# Fitting a nanobody to an alanine-rich helix

The surface covered by this nanobody was an alanine-rich helix and the acidic loops beside it, on a DUF2171 domain-containing protein from Myxococcota. All structures and binding outcomes here were computed, not measured.

Target sequence: MAFHVQVGDQLFLEEGGEEIGAVRKVANDHLVVYVEAAGDFVVPGPWVRAAHDGKVVLDPAKVDASFLAAAAGAHERESEEAHRGEA

Starting nanobody: EVQLVESGGGLVQPGRSLTLSCAASGSIESTYTMGWYRQAPGKQRELVAAIYNGGPASADSVKGRFTISRDNAKNSIYLQMNSLRPEDTALYYCARYRRGSPVPDYWGQGTQVTVSS

Folding the sequences together gives this model.
């Protein structure tokens, strides 16, 4: 892996996005990451777009469908009262 | 409350292409994760593609053959299905994820795709 990644680095699905989790393990060709509300996932090196300042930013065009589905649980929640009132 | 209506299914020969559509009655703006699922007889429902913002992704089983897309102007998502195989025969569902939940909160009723000679 050409990036400097450390355990505990914040995980982002895309540049400028919300934090969705954190790095749990760094291996030579992949990361193990924790995704909030969804648990651990393997992130192959090619999914990583950038890593700097304690942050790992993925490329949303390269991640697989199951990872995108899991990341839905980490996005900022809608308020139950506000959502009901809008209906 | 969102209603999702799939269309575009049908009977096609192996090796052909098909485009599925999913029209939404409520918001499916880019910050909602959307997915296509399929269920063959006697099997569990499986995710085949998902999209969040401009980042489409396909499941490994269909990677390189199926592509999800979103058209915000038409409030719709699509599944382009190429190089169809008999194993792709299934009922295909469109789904929307609630933000903050790893499971969909709205499902369509499905559109049947049958790949046979």
């Amino acid at each position: 892996m050409a990036f400097h990644v450390q355990v505990g680095d914040q995980l982002f699905l895309e540049e400028g996005g919300e934090e969705i989790g954190a790095v749990r393990k760094v291996a030579n060709d992949h990361l193990v990451v924790y995704v909030e509300a969804a648990g651990d996932f393997v992130v192959p090196g090619p999914w990583v777009r950038a890593a700097h300042d304690g942050k790992v930013v993925l490329d949303p065009a390269k991640v697989d469908a199951s990872f995108l589905a899991a990341a839905a649980g980490a996005h900022e929640r809608e308020s139950e009262e506000a959502h009901r009132g809008e209906a | 409350e969102v209603q999702l209506v799939e269309s575009g299914g049908g009977l096609v020969q192996p090796g052909r292409s098909l485009t599925l559509s999913c029209a939404a009655s409520g918001s499916i703006e880019s910050t909602y994760t959307m997915g296509w699922y399929r269920q063959a007889p006697g099997k569990q429902r499986e995710l085949v593609a998902a999209i969040y913002n401009g980042g489409p992704a396909s499941a490994d089983s269909v990677k390189g053959r199926f592509t999800i897309s979103r058209d915000n102007a038409k409030n719709s998502i699509y599944l382009q299905m190429n190089s169809l195989r008999p194993e792709d025969t299934a009922l295909y569902y469109c789904a929307r994820y609630r933000r903050g939940s790893p499971v969909p909160d709205y499902w369509g009723q499905g559109t049947q795709v049958t790949v046979s000679s």

Each candidate was made from, and compared with, the incumbent, the best design up to that point. Numbering is sequential along each chain, and residues are the nanobody's unless assigned to the target.

## Y32N

Y32, in CDR1, lay against target E78 and hydrogen-bonded to it. The prediction for Y32N was a large impairment. No reliable binding geometry emerged, perhaps because the shorter amide could not replace the ring's contacts in this arrangement.

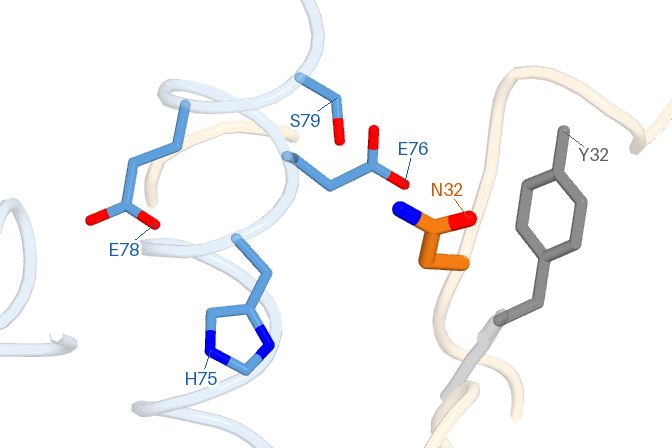
Y32N near target H75, E76 and E78, with the old side chain gray, the new one orange and target residues blue. Each close-up shows one of several predicted models, with close polar atoms joined by dashes; some don't hold up in repeat predictions, and the text doesn't count them.

## T33S and P102N

T33 in CDR1 rested on target A72, and P102 in CDR3 on target G73. Against T33S with P102N, the incumbent was predicted to be much the better binder. The candidate could not be placed confidently. Losing threonine's methyl or proline's rigid ring may have loosened the fit to the helix.

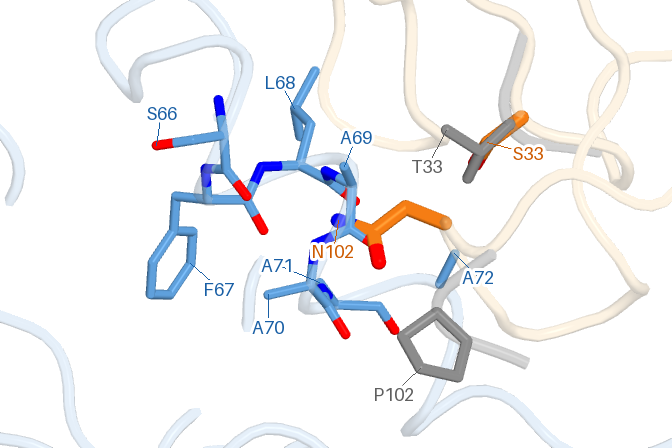
T33S and P102N, laid onto the earlier pose beside target S66 through A72.

## P56M

P56, in CDR2, only grazed target P60 and A61. Carrying P56M, the nanobody was expected to attach far less firmly, and its position became uncertain. Such marginal contacts do not explain the loss, though proline may have held the loop in shape.

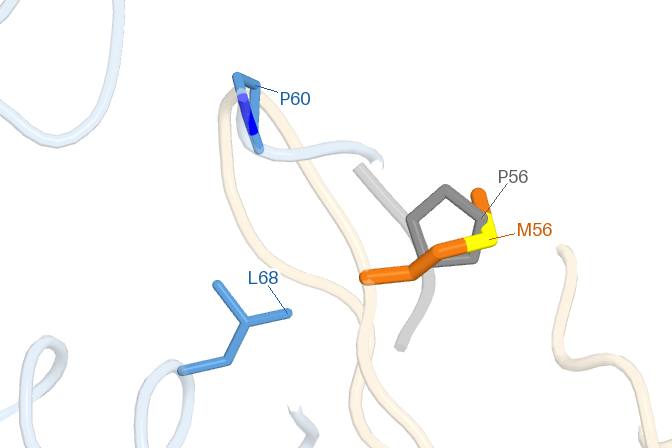
P56M, laid onto the earlier pose near target P60 and L68.

## Y32R and G100L

Y32 engaged target E78, while the backbone of G100 in CDR3 hydrogen-bonded to target A72, H75 and R77. Set against the incumbent, the Y32R and G100L candidate was modelled as much weaker, with no convincing complex. Leucine may have disturbed a backbone conformation suited to glycine, but the lost tyrosine could also have mattered.

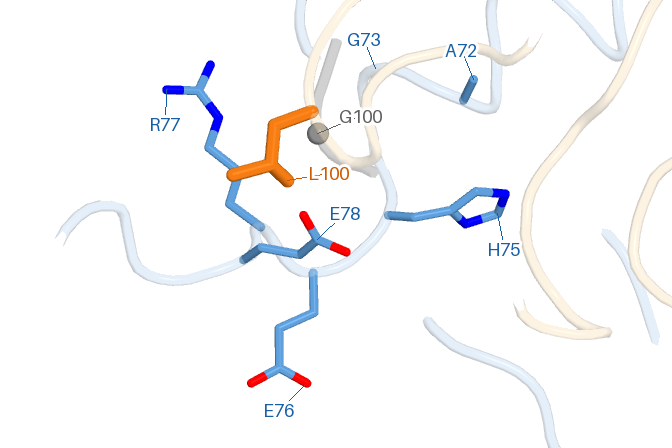
G100L, laid onto the earlier pose near target A72, H75 and R77.

## Y32R and R99E

Y32 and the CDR3 residue R99 both touched target E78, the arginine through a salt bridge. Y32R with R99E gave a severe predicted impairment and no dependable placement. Both partners of that target glutamate had changed, and the new acid at 99 plausibly repelled the loop.

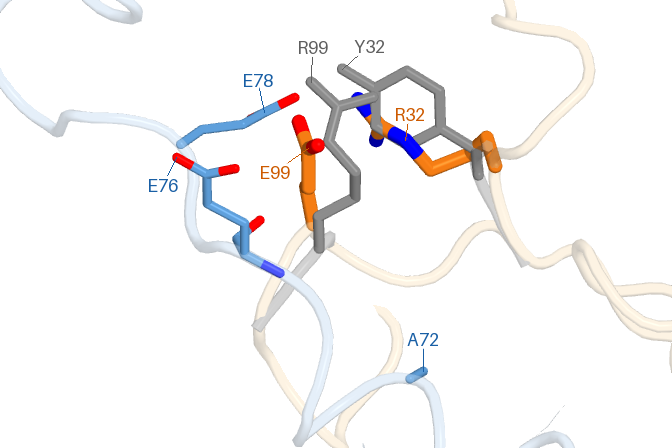
Y32R and R99E, laid onto the earlier pose near target A72, E76 and E78.

## P102K and Y106T

In CDR3, P102 sat on target G73 and Y106 brushed target H83. P102K with Y106T left the incumbent far ahead in predicted binding. The candidate found no clear orientation. A flexible, charged lysine may have suited the helix poorly, although its effect was not isolated.

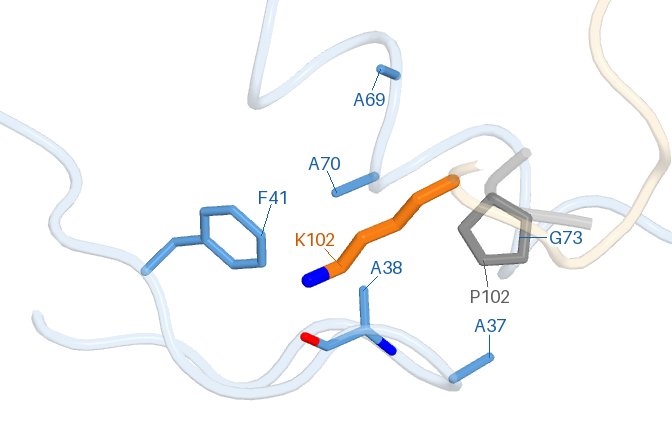
P102K, laid onto the earlier pose near target A38, A70 and G73.

## T33I

T33 contacted target A72 from CDR1. With T33I, the nanobody was predicted to hold on much less firmly, and it could not be positioned reliably. Isoleucine adds bulk and removes a hydroxyl, either of which might have spoiled a close fit.

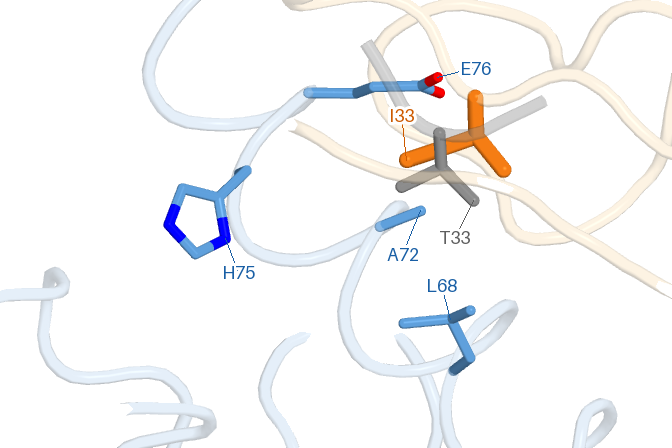
T33I near target L68, A72, H75 and E76.

## G55F

G55, in CDR2, made only glancing contact with target P60, A61 and L68. Compared with the incumbent, still the starting design, G55F was predicted to bind tighter. The new ring settled against target P60, probably burying nonpolar surface that glycine left open. G55F was carried forward.

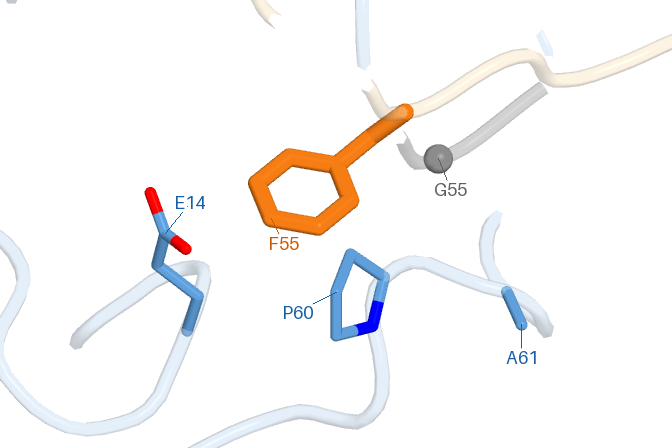
G55F near target E14, P60 and A61.

## Y32N and D105N

In the new incumbent, neither Y32 in CDR1 nor D105 in CDR3 touched the target consistently. Y32N with D105N was a predicted improvement, and both were kept.

N32 lay against target H75 and E76, hydrogen-bonding to the backbone of the former and, through its own backbone, to the latter. N105 made no lasting contact. This pointed toward N32, although removing a negative charge at 105 might also have helped against an acidic target. Y32N alone had fared badly earlier, possibly because the tyrosine then had contacts to lose.

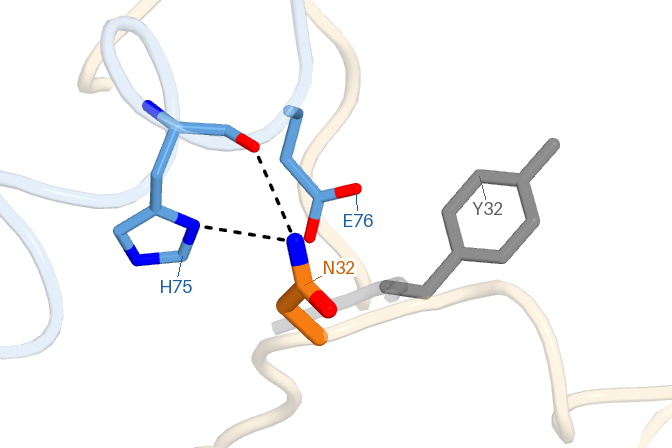
Y32N beside target H75 and E76.

## N32Y and F55G

N32 hydrogen-bonded to target H75 and E76, and F55 covered target P60 and A61. With N32Y and F55G restoring the starting residues, the incumbent remained the better predicted binder.

Y32 still touched target H75 and E76 and added a hydrogen bond to target R77, while R99 gained contact with target H75. G55 merely skimmed target L68. The lost phenylalanine packing seemed the likelier cost, though the mutations were not separated.

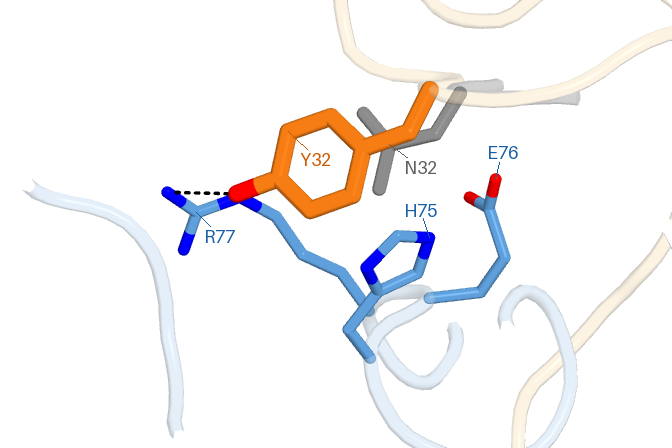
N32Y beside target H75, E76 and R77.

## R99Q

R99 now leaned on target E76 and hydrogen-bonded to its backbone. Carrying R99Q, the nanobody was expected to attach less firmly. Glutamine scarcely reached target E18 and A72, suggesting that a shorter, neutral side chain could not stand in for arginine among these acidic loops.

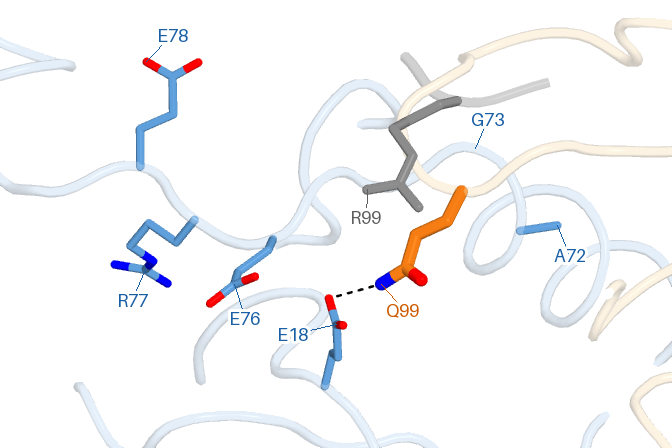
R99Q near target E18, A72 and E76.

## R99D and P102W

In CDR3, R99 held target E76, while P102 nestled among target A37, A38 and A70. Relative to the incumbent, R99D with P102W was computed to bind far more weakly. No trustworthy complex resulted. Aspartate may have been repelled by nearby glutamates, and tryptophan may have been too large for the alanine patch.

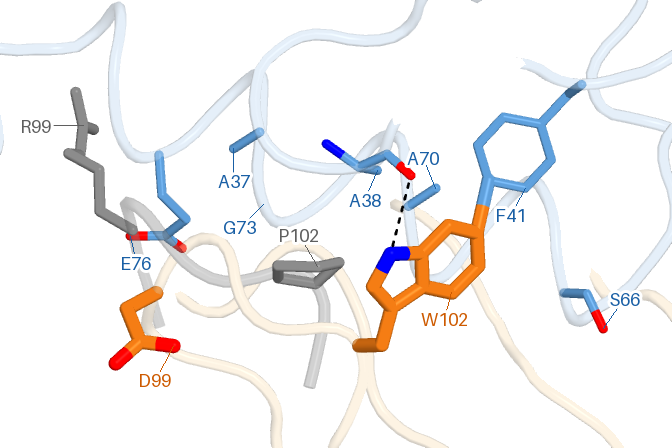
R99D and P102W near target A37, A38, A70 and E76.

## S30N and Y97T

S30 in CDR1 grazed target E76, and Y97 in CDR3 spanned target A69 and A72. For S30N with Y97T, the prediction was a large loss. N30 had no persistent contact, and T97 retained only target A72. Threonine was probably too small to cover alanines on successive helical turns, though S30N could have contributed.

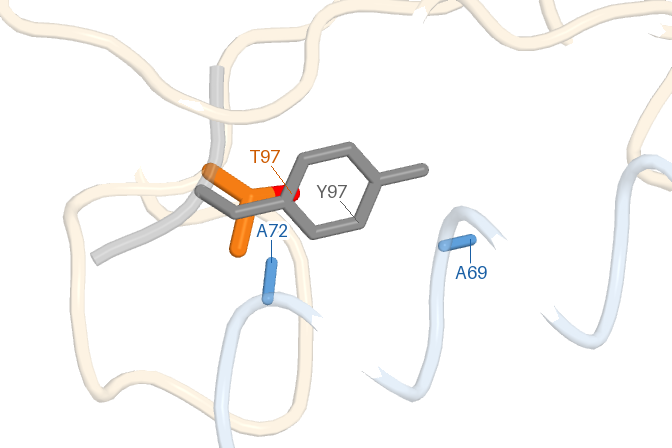
Y97T beside target A69 and A72.

## A50Y and Y52N

In CDR2, A50 lightly touched target A65 and L68. Y52 contacted target L13, E14, P60, L68 and H75, hydrogen-bonding to the glutamate. Against A50Y with Y52N, the incumbent was by far the better predicted binder. The candidate lacked a well-defined placement, which could reflect crowding at 50, loss of the ring bridging helix and loops at 52, or both.

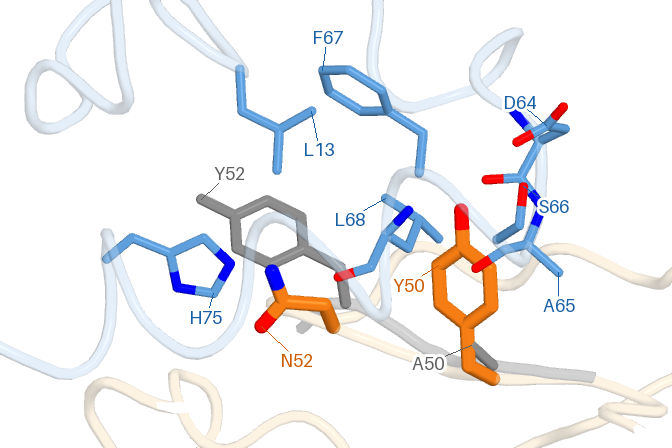
A50Y and Y52N, laid onto the earlier pose near target L13, A65, L68 and H75.

## T31V and N53E

T31 in CDR1 just reached target E76, as N53 in CDR2 did target E14. Carrying T31V and N53E, the nanobody was predicted to attach more firmly, and both mutations were retained. The contacts did not explain the gain: V31 remained marginal, and E53 brought a like charge close to target E14.

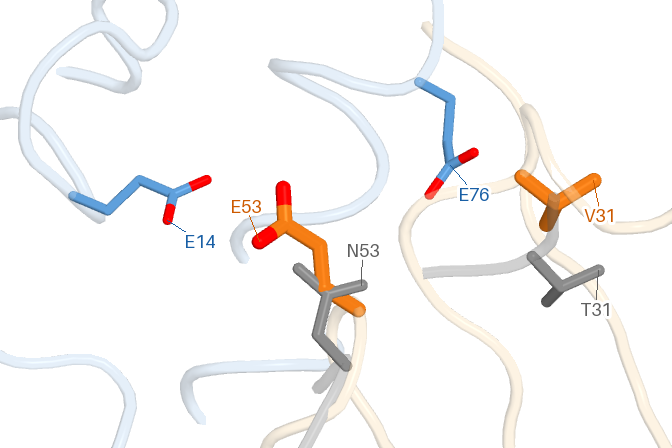
T31V and N53E near target E14 and E76.

## V31T

V31 sat at the edge of the interface, brushing target E76. Beside the incumbent, the V31T reversion was modelled as weaker. Threonine made the same light contact, and R99 gained packing against target E76. This isolated a preference for valine with E53 present, perhaps through an effect on CDR1 shape.

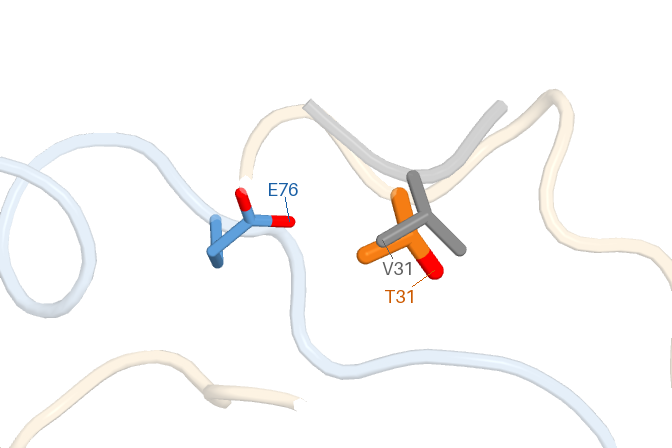
V31T beside target E76.

## S58Y and R99Y

S58 in CDR2 skimmed target A65, while R99 now formed a salt bridge with target E18 and a hydrogen bond to the backbone of target A74. S58Y with R99Y was a large predicted impairment, leaving the binding geometry unresolved. Tyrosine at 99 could not supply the salt bridge, a plausible cost, but added bulk at 58 may also have interfered.

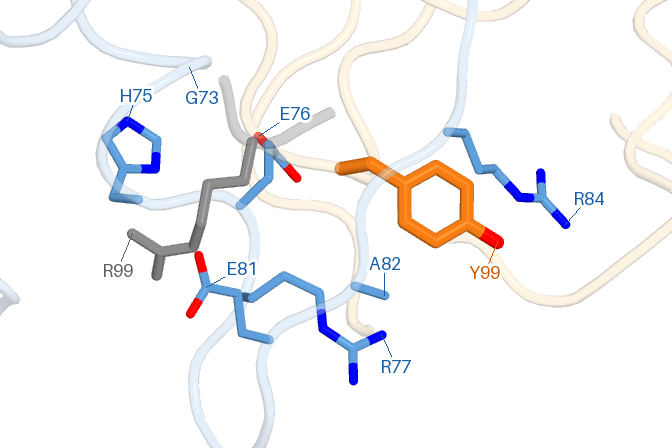
R99Y, laid onto the earlier pose near target G73, H75, E76 and R77.

## The design with T31V, Y32N, N53E, G55F and D105N

The best design carried these five mutations. Its predicted binding was far better than that of the start, and its interface was modelled with moderate confidence.

Final nanobody: EVQLVESGGGLVQPGRSLTLSCAASGSIESVNTMGWYRQAPGKQRELVAAIYEGFPASADSVKGRFTISRDNAKNSIYLQMNSLRPEDTALYYCARYRRGSPVPNYWGQGTQVTVSS

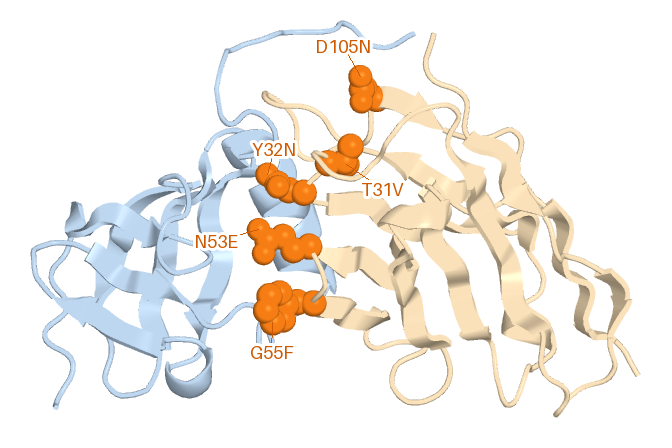
The whole final complex, with the target pale blue, the nanobody pale orange and side chains that differ from the start as orange spheres.

Over the target's helix and neighbouring nonpolar patches, the predictions favored aromatic rings: F55 on target P60 and A61, Y52 between helix and loops, and Y97 across target A69 and A72. Of these, only F55 was tested alone. Compact residues completed the fit, with T33 on target A72, P102 on target A38 and A70, and G100 bonding backbone to backbone with target G73. A50, A57 and framework L47 gathered around target A65.

Along the acidic loops, the predictions favored a long, positive side chain at 99 and, in the company of F55 and N105, a small hydrogen-bonding amide at 32. Valine was preferred to threonine at 31, while the separate value of E53 and N105 remained unknown.

They argued against replacing R99, putting methionine in place of P56, or putting isoleucine at 33. On the less direct evidence of paired mutations, they also disfavored shrinking the tyrosines at 52 and 97 and adding bulk at 50, 58, 100 or 102.